# Designing a minibinder against a DUF1330 protein

Our target was a DUF1330 domain-containing protein from Pseudomonadota.

Target sequence: MVAFSPDALSAFLDADDTSAIVMLNLIRFEPDAGRERYHRYLRMAEPILARFGAGIVFSGDGLPVLTSGQAQAWDAVTLVQYPNRAAFKHMIADAEYQRAFEVGRSAITDIVLQPFNGISL

Starting binder, 88 residues long: NKKMTKKELLDEALEKVKELGDEFLKEVEKIGLENVSDKEMKELVDNYGLIVKYKDDPKLARFFAMLFIVNAKKVIKRLKELIKEKKQ

Structure prediction before any mutation:
Amino acid sequence: MVAFSPDALSAFLDADDTSAIVMLNLIRFEPDAGRERYHRYLRMAEPILARFGAGIVFSGDGLPVLTSGQAQAWDAVTLVQYPNRAAFKHMIADAEYQRAFEVGRSAITDIVLQPFNGISL
Amino acid sequence: NKKMTKKELLDEALEKVKELGDEFLKEVEKIGLENVSDKEMKELVDNYGLIVKYKDDPKLARFFAMLFIVNAKKVIKRLKELIKEKKQ
Repeated sequence: MVAFSPDALSAFLDADDTSAIVMLNLIRFEPDAGRERYHRYLRMAEPILARFGAGIVFSGDGLPVLTSGQAQAWDAVTLVQYPNRAAFKHMIADAEYQRAFEVGRSAITDIVLQPFNGISL
Repeated sequence: NKKMTKKELLDEALEKVKELGDEFLKEVEKIGLENVSDKEMKELVDNYGLIVKYKDDPKLARFFAMLFIVNAKKVIKRLKELIKEKKQ
């Protein structure tokens, strides 16, 4: 199931920080047509993200994991850029996005959702 | 008919949250709480906590209410299937 940590999410959403972020989505698909539904969700979500000044900067299907040991493979990665945290907050409150998310959620058995600040190299 | 207000949309979702909470408890009474995993329980409790935390932001609270509704339906369906299997 898709579930948020209340403390982590509220700390992120309510912080007084206007910096741009990239949201990491690591996905494991539902076995029955999960990949197809997730891709449909991404197509639905892309124009919605644009309404909030956000966008998908990369999306890909996973290849086999290359590290040994206990590494867990992921089926997909999607990186979404948001101009600030408020854009993410307003997007998840948007009714059109919430309809798209029902499709995406149905496709997912496991997710990591983690925001990142950019760095200059 | 005019569009419902943000508060009215939230109230509609909260009525469903209550309905599913009652239905969840009914199914748990039949089969026992030990048939709900710690993960399932934590996810339901966490989703509910977010509804409460953001109650003064109706659009955002509604998002968390919808998550609760979907997750609760999934758990309720699984419990009903388990109850049916135990009767056979």

The site combined the target's largely nonpolar N-terminal stretch, including Met1, Phe4, Pro6 and Leu9, with a helical surface running from Lys89 to Arg105. The binder faced it with its second and third helices. Every structure and every change in binding that we discuss came from computation, with nothing measured.

## Trial 1: N71V

We began on the binder's third helix, where Asn71 touched the target's Met1. With valine there, predicted binding was about the same. Valine kept that contact, suggesting that the amide was dispensable, and the starting design remained the running best.

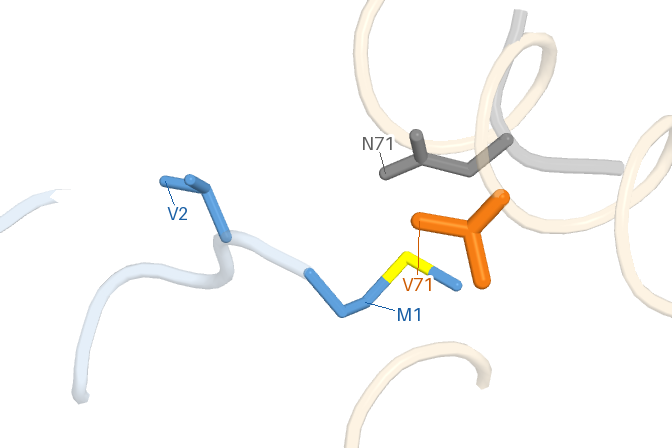
N71V beside target Met1 and Val2, with the old side chain gray, the new one orange and target residues blue. Each close-up shows one of several predicted models, with close polar atoms joined by dashes; some don't hold up in repeat predictions, and the text doesn't count them.

## Trial 2: F63S

Phe63, on the same helix, nestled among the target's Phe4, Ile92, Gln98 and Phe101. The calculation had no clear preference between it and serine. Serine touched Gln98 and hydrogen-bonded to the Ile92 backbone, while other binder residues reached Phe4, perhaps compensating for the missing ring.

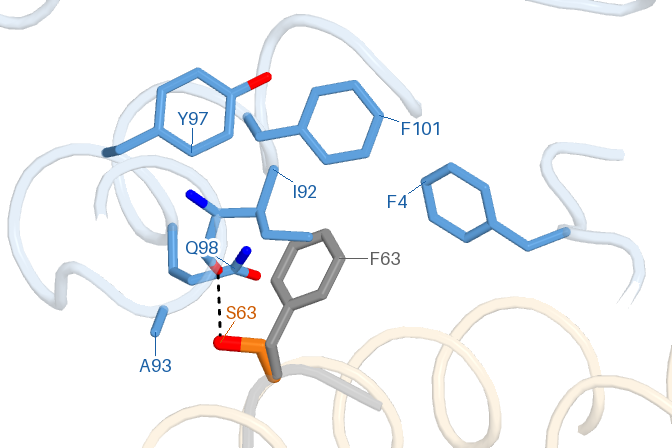
F63S among target Phe4, Ile92, Gln98 and Phe101.

## Trial 3: F64L

Next door, binder Phe64 rested against the target's Leu9. Leucine came out level by the score. It only grazed target Phe4 and Leu9, so a full aromatic ring seemed unnecessary here.

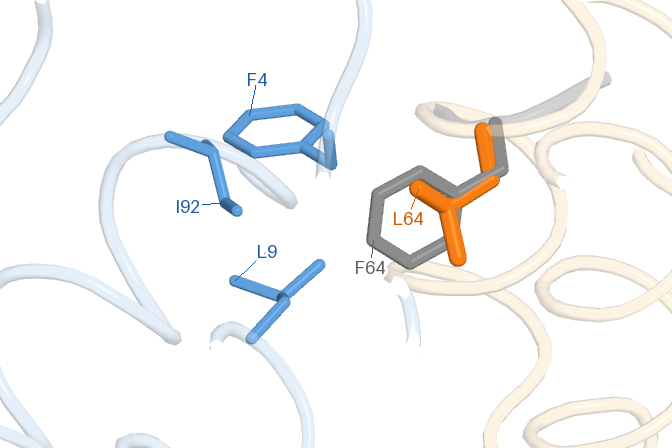
F64L near target Phe4, Leu9 and Ile92.

## Trial 4: D46F

On the binder's second helix, Asp46 lay against the target's Pro6. Phenylalanine was predicted to impair binding. Its ring touched both Ser5 and Pro6 of the target, but may have left too much nonpolar surface exposed to water.

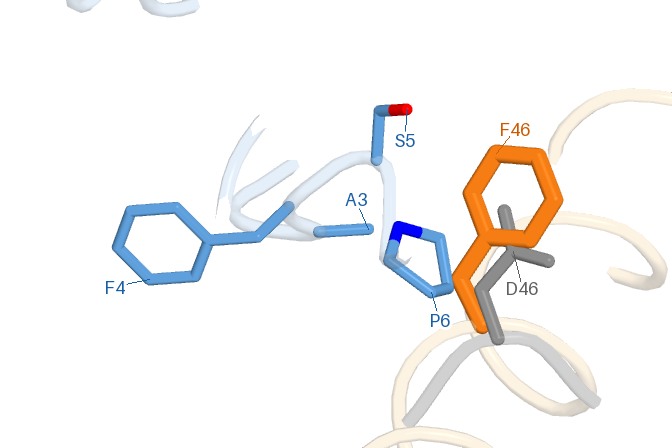
D46F beside target Ser5 and Pro6.

## Trial 5: F64Y

This substitution added a hydroxyl to binder Phe64, the neighbor of target Leu9. The calculation disfavored it. Tyrosine still touched Leu9, and new contacts appeared elsewhere. Since leucine had been tolerated, the likely cost was placing a polar group in nonpolar surroundings.

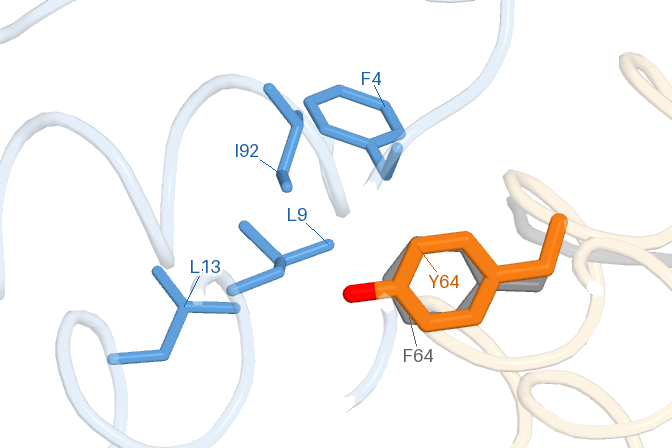
F64Y near target Phe4, Leu9, Leu13 and Ile92.

## Trial 6: K59R

Lys59, near the start of the binder's third helix, touched the target's Ala93. Arginine left predicted binding essentially unchanged. It kept the positive charge and the contact, and its backbone hydrogen-bonded to target Gln98. The larger side chain apparently added little.

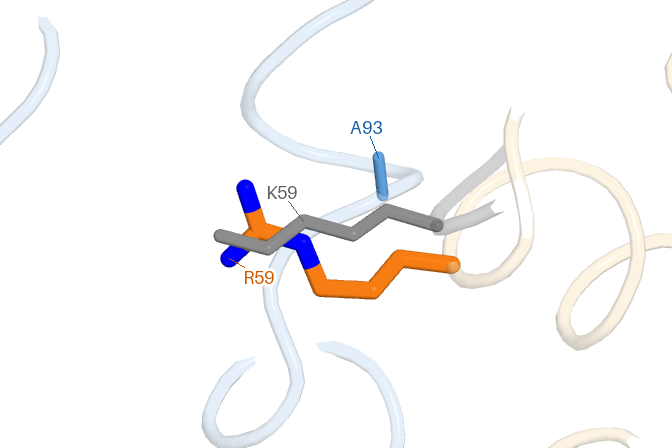
K59R beside target Ala93.

## Trial 7: L60D

Binder Leu60 leaned on the target's Lys89 and Ile92. With aspartate, predicted binding was far weaker. The complex could not be modelled reliably, so we had no new contacts to inspect. Plausibly, the substitution removed a hydrophobic anchor and put a charge where water could not easily reach it.

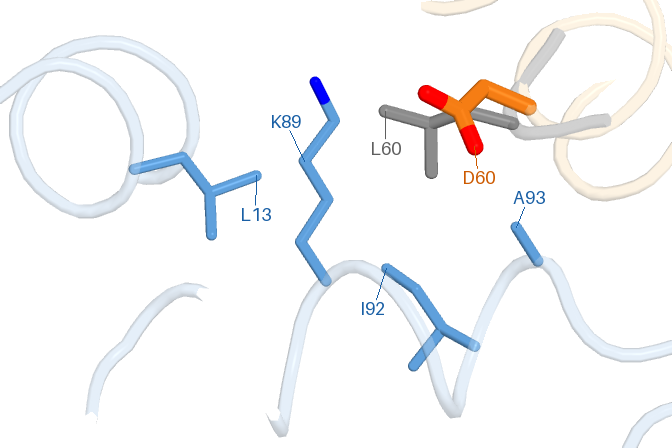
L60D with target Leu13, Lys89, Ile92 and Ala93.

## Trial 8: E43A

Glu43, on the binder's second helix, contacted the target's Met1 and Ala3. Alanine was favored by the calculation, and this design became the running best. Alanine itself hardly reached either residue, but binder Asn47, Phe64 and Leu67 gained contacts with target Ala3, Phe4 and Val2, respectively. Removing a long, charged side chain may have let the target's N-terminus settle closer.

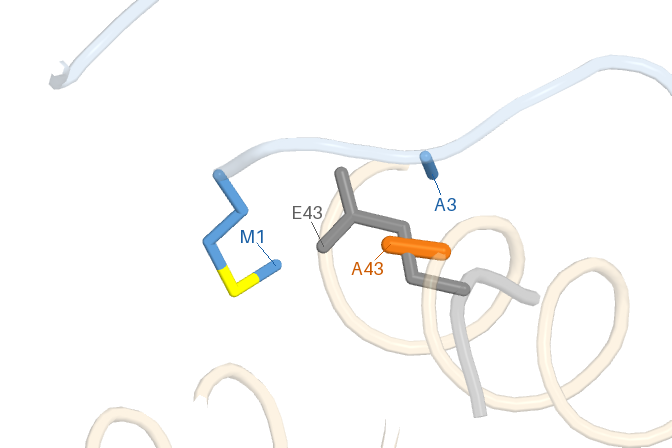
E43A beside target Met1 and Ala3.

## Trial 9: V70S

With Ala43 in place, we came to Val70, on the third helix against the target's Arg105. Serine was predicted to improve binding, and it joined Ala43 in the running best. It preserved the contact and added a hydrogen bond to Arg105, probably suiting that charged group better than valine's methyl groups had.

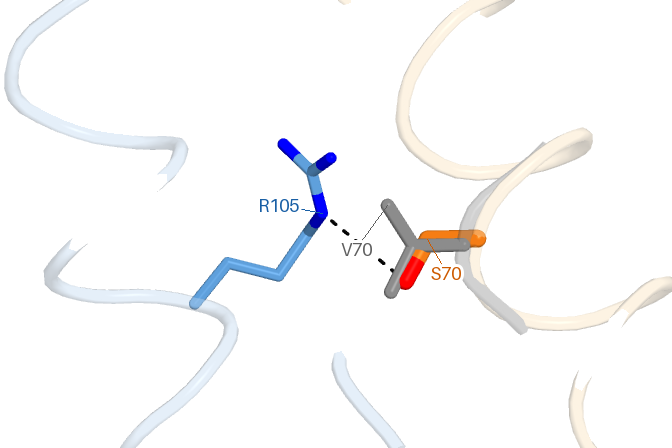
V70S beside target Arg105.

## Trial 10: K59Y

Binder Lys59 now touched target Ala93 and made a backbone hydrogen bond to target Gln98. Tyrosine was neither favored nor disfavored. It retained both interactions and also reached target Ala95, an extra contact that seemed to be worth little.

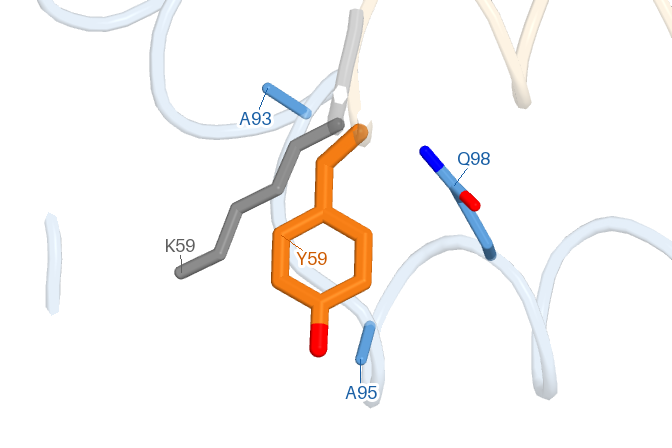
K59Y near target Ala93, Ala95 and Gln98.

## Trial 11: K59V

Valine then replaced the same lysine, beside target Ala93 and Gln98. This design was inferior by the score. The local interactions survived, but binder Leu60 lost contact with target Lys89, and binder Arg62 and Ser70 lost their hydrogen bonds to target Gln98 and Arg105. Valine branches close to the backbone, which may have shifted the helix.

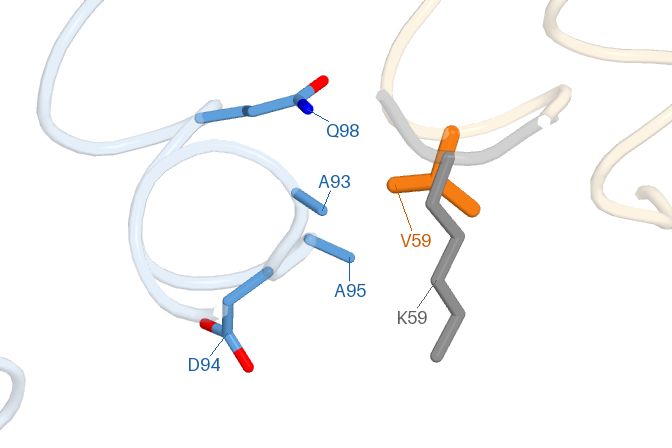
K59V near target Ala93, Asp94, Ala95 and Gln98.

## Trial 12: D46L

Here leucine replaced binder Asp46, opposite the target's Pro6. Predicted binding weakened. Leucine still touched Pro6, and the binder gained interactions with the target's N-terminus, so the contacts did not explain the result. Together with D46F, it suggested a preference for a polar or acidic residue here.

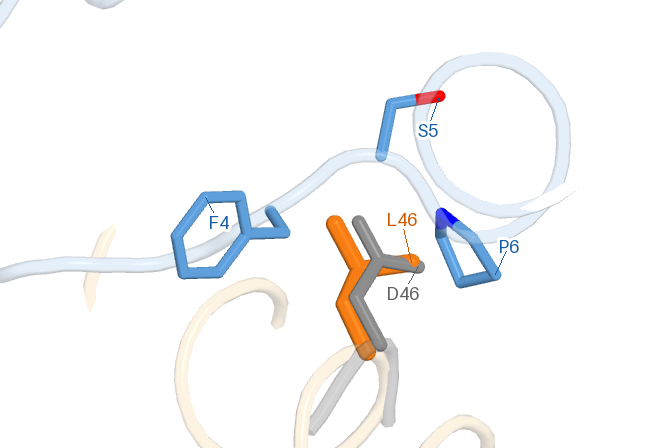
D46L beside target Phe4, Ser5 and Pro6.

## Trial 13: F63D

We returned to binder Phe63, amid target Phe4, Ile92, Gln98 and Phe101. Aspartate was strongly disfavored by the calculation. Of those partners it kept only Gln98. Because serine had been tolerated, the likelier problem was burying a negative charge, more than losing the ring.

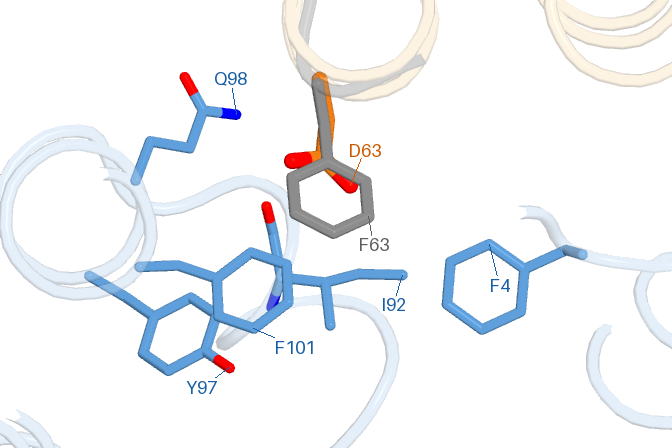
F63D among target Phe4, Ile92, Gln98 and Phe101.

## Trial 14: L67I

Leu67, a turn farther along the third helix, touched the target's Val2 and Phe4. Isoleucine was comparable by the score. It kept Phe4 and exchanged Val2 for target Phe101, apparently an even trade of hydrophobic contacts, and leucine stayed.

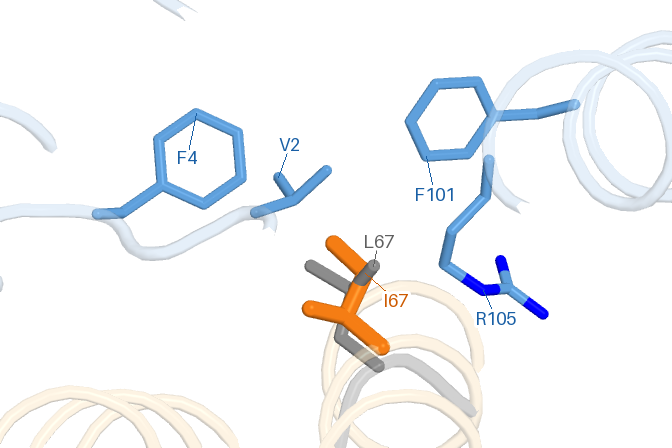
L67I near target Val2, Phe4 and Phe101.

## Trial 15: S70E

Binder Ser70 touched and hydrogen-bonded to the target's Arg105. Glutamate made no appreciable difference to predicted binding, so serine remained. Glutamate did form a salt bridge with Arg105, but the cost of ordering and partly dehydrating a longer, charged side chain may have cancelled any gain.

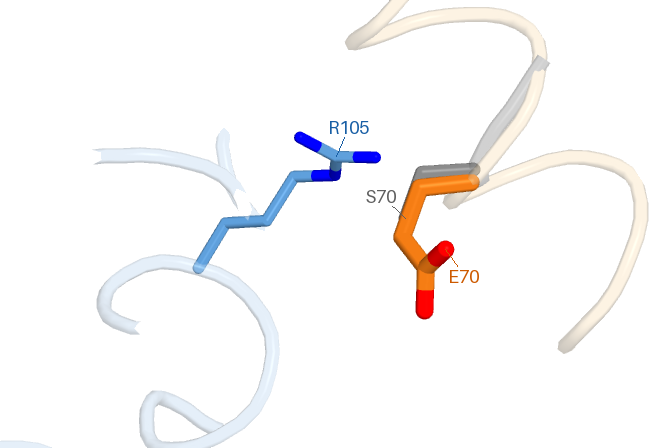
S70E beside target Arg105.

## Trial 16: F63H

Histidine took the place of binder Phe63 against target Phe4, Ile92, Gln98 and Phe101. The calculation rated the two about equally, and phenylalanine stayed. Histidine touched Ile92 and Phe101 and, like serine, hydrogen-bonded to the Ile92 backbone, which perhaps offset the reduced packing.

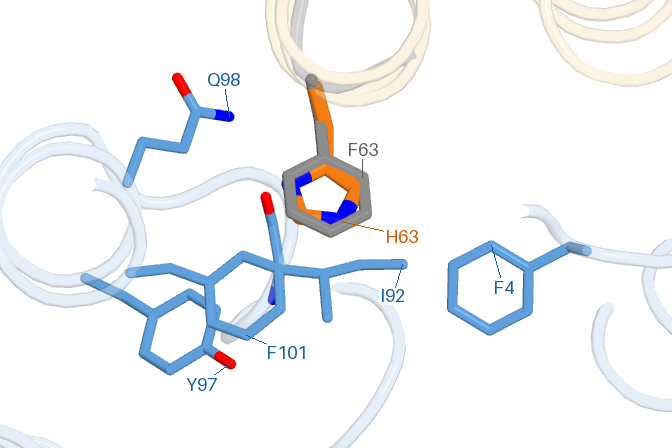
F63H among target Phe4, Ile92, Gln98 and Phe101.

## Trial 17: K59G

This substitution removed the side chain of binder Lys59, which touched target Ala93. Predicted binding was stronger, and Gly59 entered the running best alongside Ala43 and Ser70. The Ala93 contact vanished, while the backbone hydrogen bond to target Gln98 persisted. No new contact explained the gain, though glycine may have eased the backbone's approach to the target.

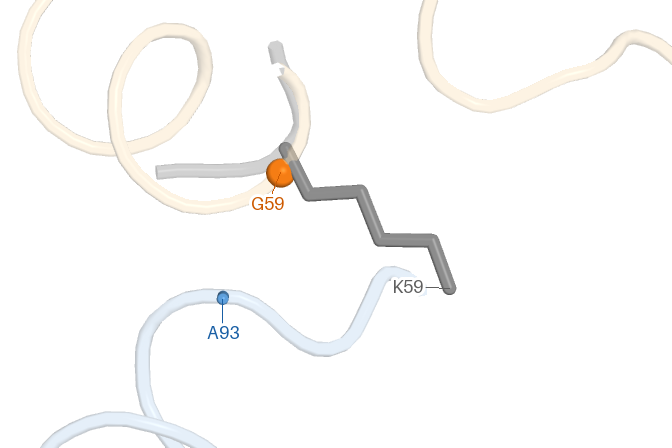
K59G beside target Ala93.

## Trial 18: E40D

Glu40, on the binder's second helix, lay against the target's Met1. Aspartate was predicted neither to improve nor to impair binding, and it was not kept. The shorter side chain only brushed Met1, suggesting that this contact contributed little.

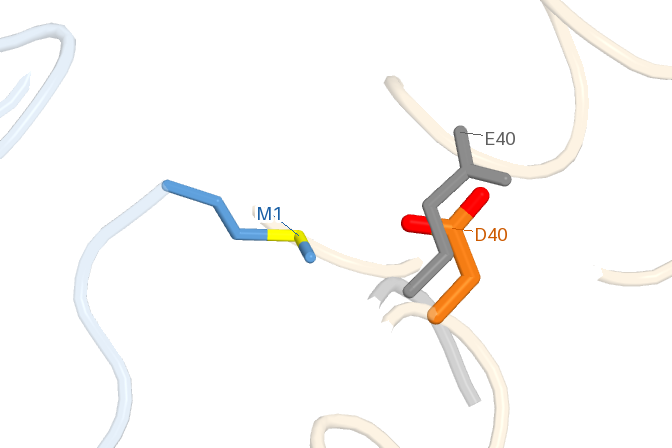
E40D beside target Met1.

## Trial 19: S70V

Binder Ser70, hydrogen-bonded to target Arg105, was changed back to valine. The result was inferior to the running best by the score. Valine touched Arg105 but could not supply that bond, supporting the idea that the arginine preferred a polar partner.

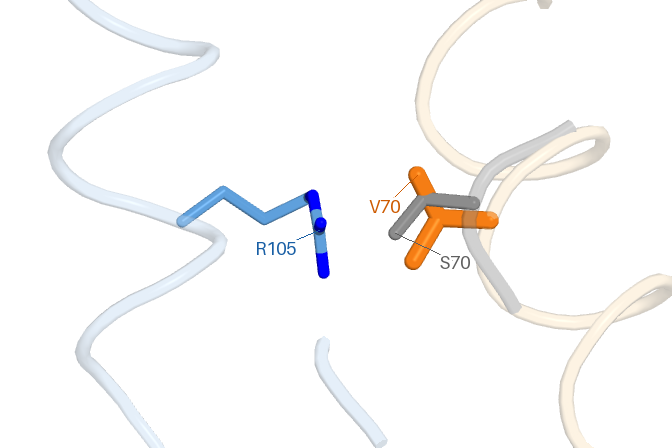
S70V beside target Arg105.

## The overall best design

The best design came from trial 17 and carried E43A, K59G and V70S. Its predicted binding was far stronger than that of the start, and its interface was modelled with confidence.

Final sequence: NKKMTKKELLDEALEKVKELGDEFLKEVEKIGLENVSDKEMKALVDNYGLIVKYKDDPGLARFFAMLFISNAKKVIKRLKELIKEKKQ

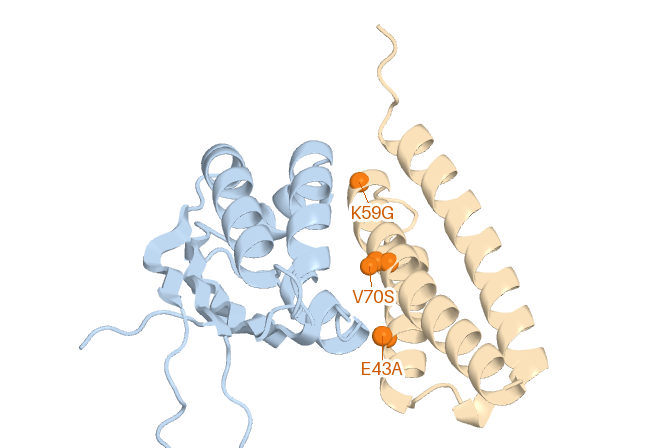
The final complex, with the target pale blue, the binder pale orange and the side chains that differ from the start as orange spheres.

So what did this target want? The predictions favored a hydrophobic center, with binder Leu50, Leu60, Phe63, Phe64 and Leu67 covering the patch around target Phe4, Leu9, Ile92 and Phe101. They allowed some latitude: leucine at binder position 64, isoleucine at 67, and serine or histidine at 63, both hydrogen-bonding to the target backbone.

Around that center, they favored small residues, with alanine at binder position 43 beside the target's N-terminus and glycine at 59, whose backbone met target Gln98. They also preferred aspartate at 46 and a polar partner for target Arg105 at 70, where serine and glutamate fared alike.

Above all, the predictions argued against aspartate at binder positions 60 and 63. They also disfavored tyrosine at 64, valine at 59 or 70, and large hydrophobic side chains at 46, even when these brought extra contacts.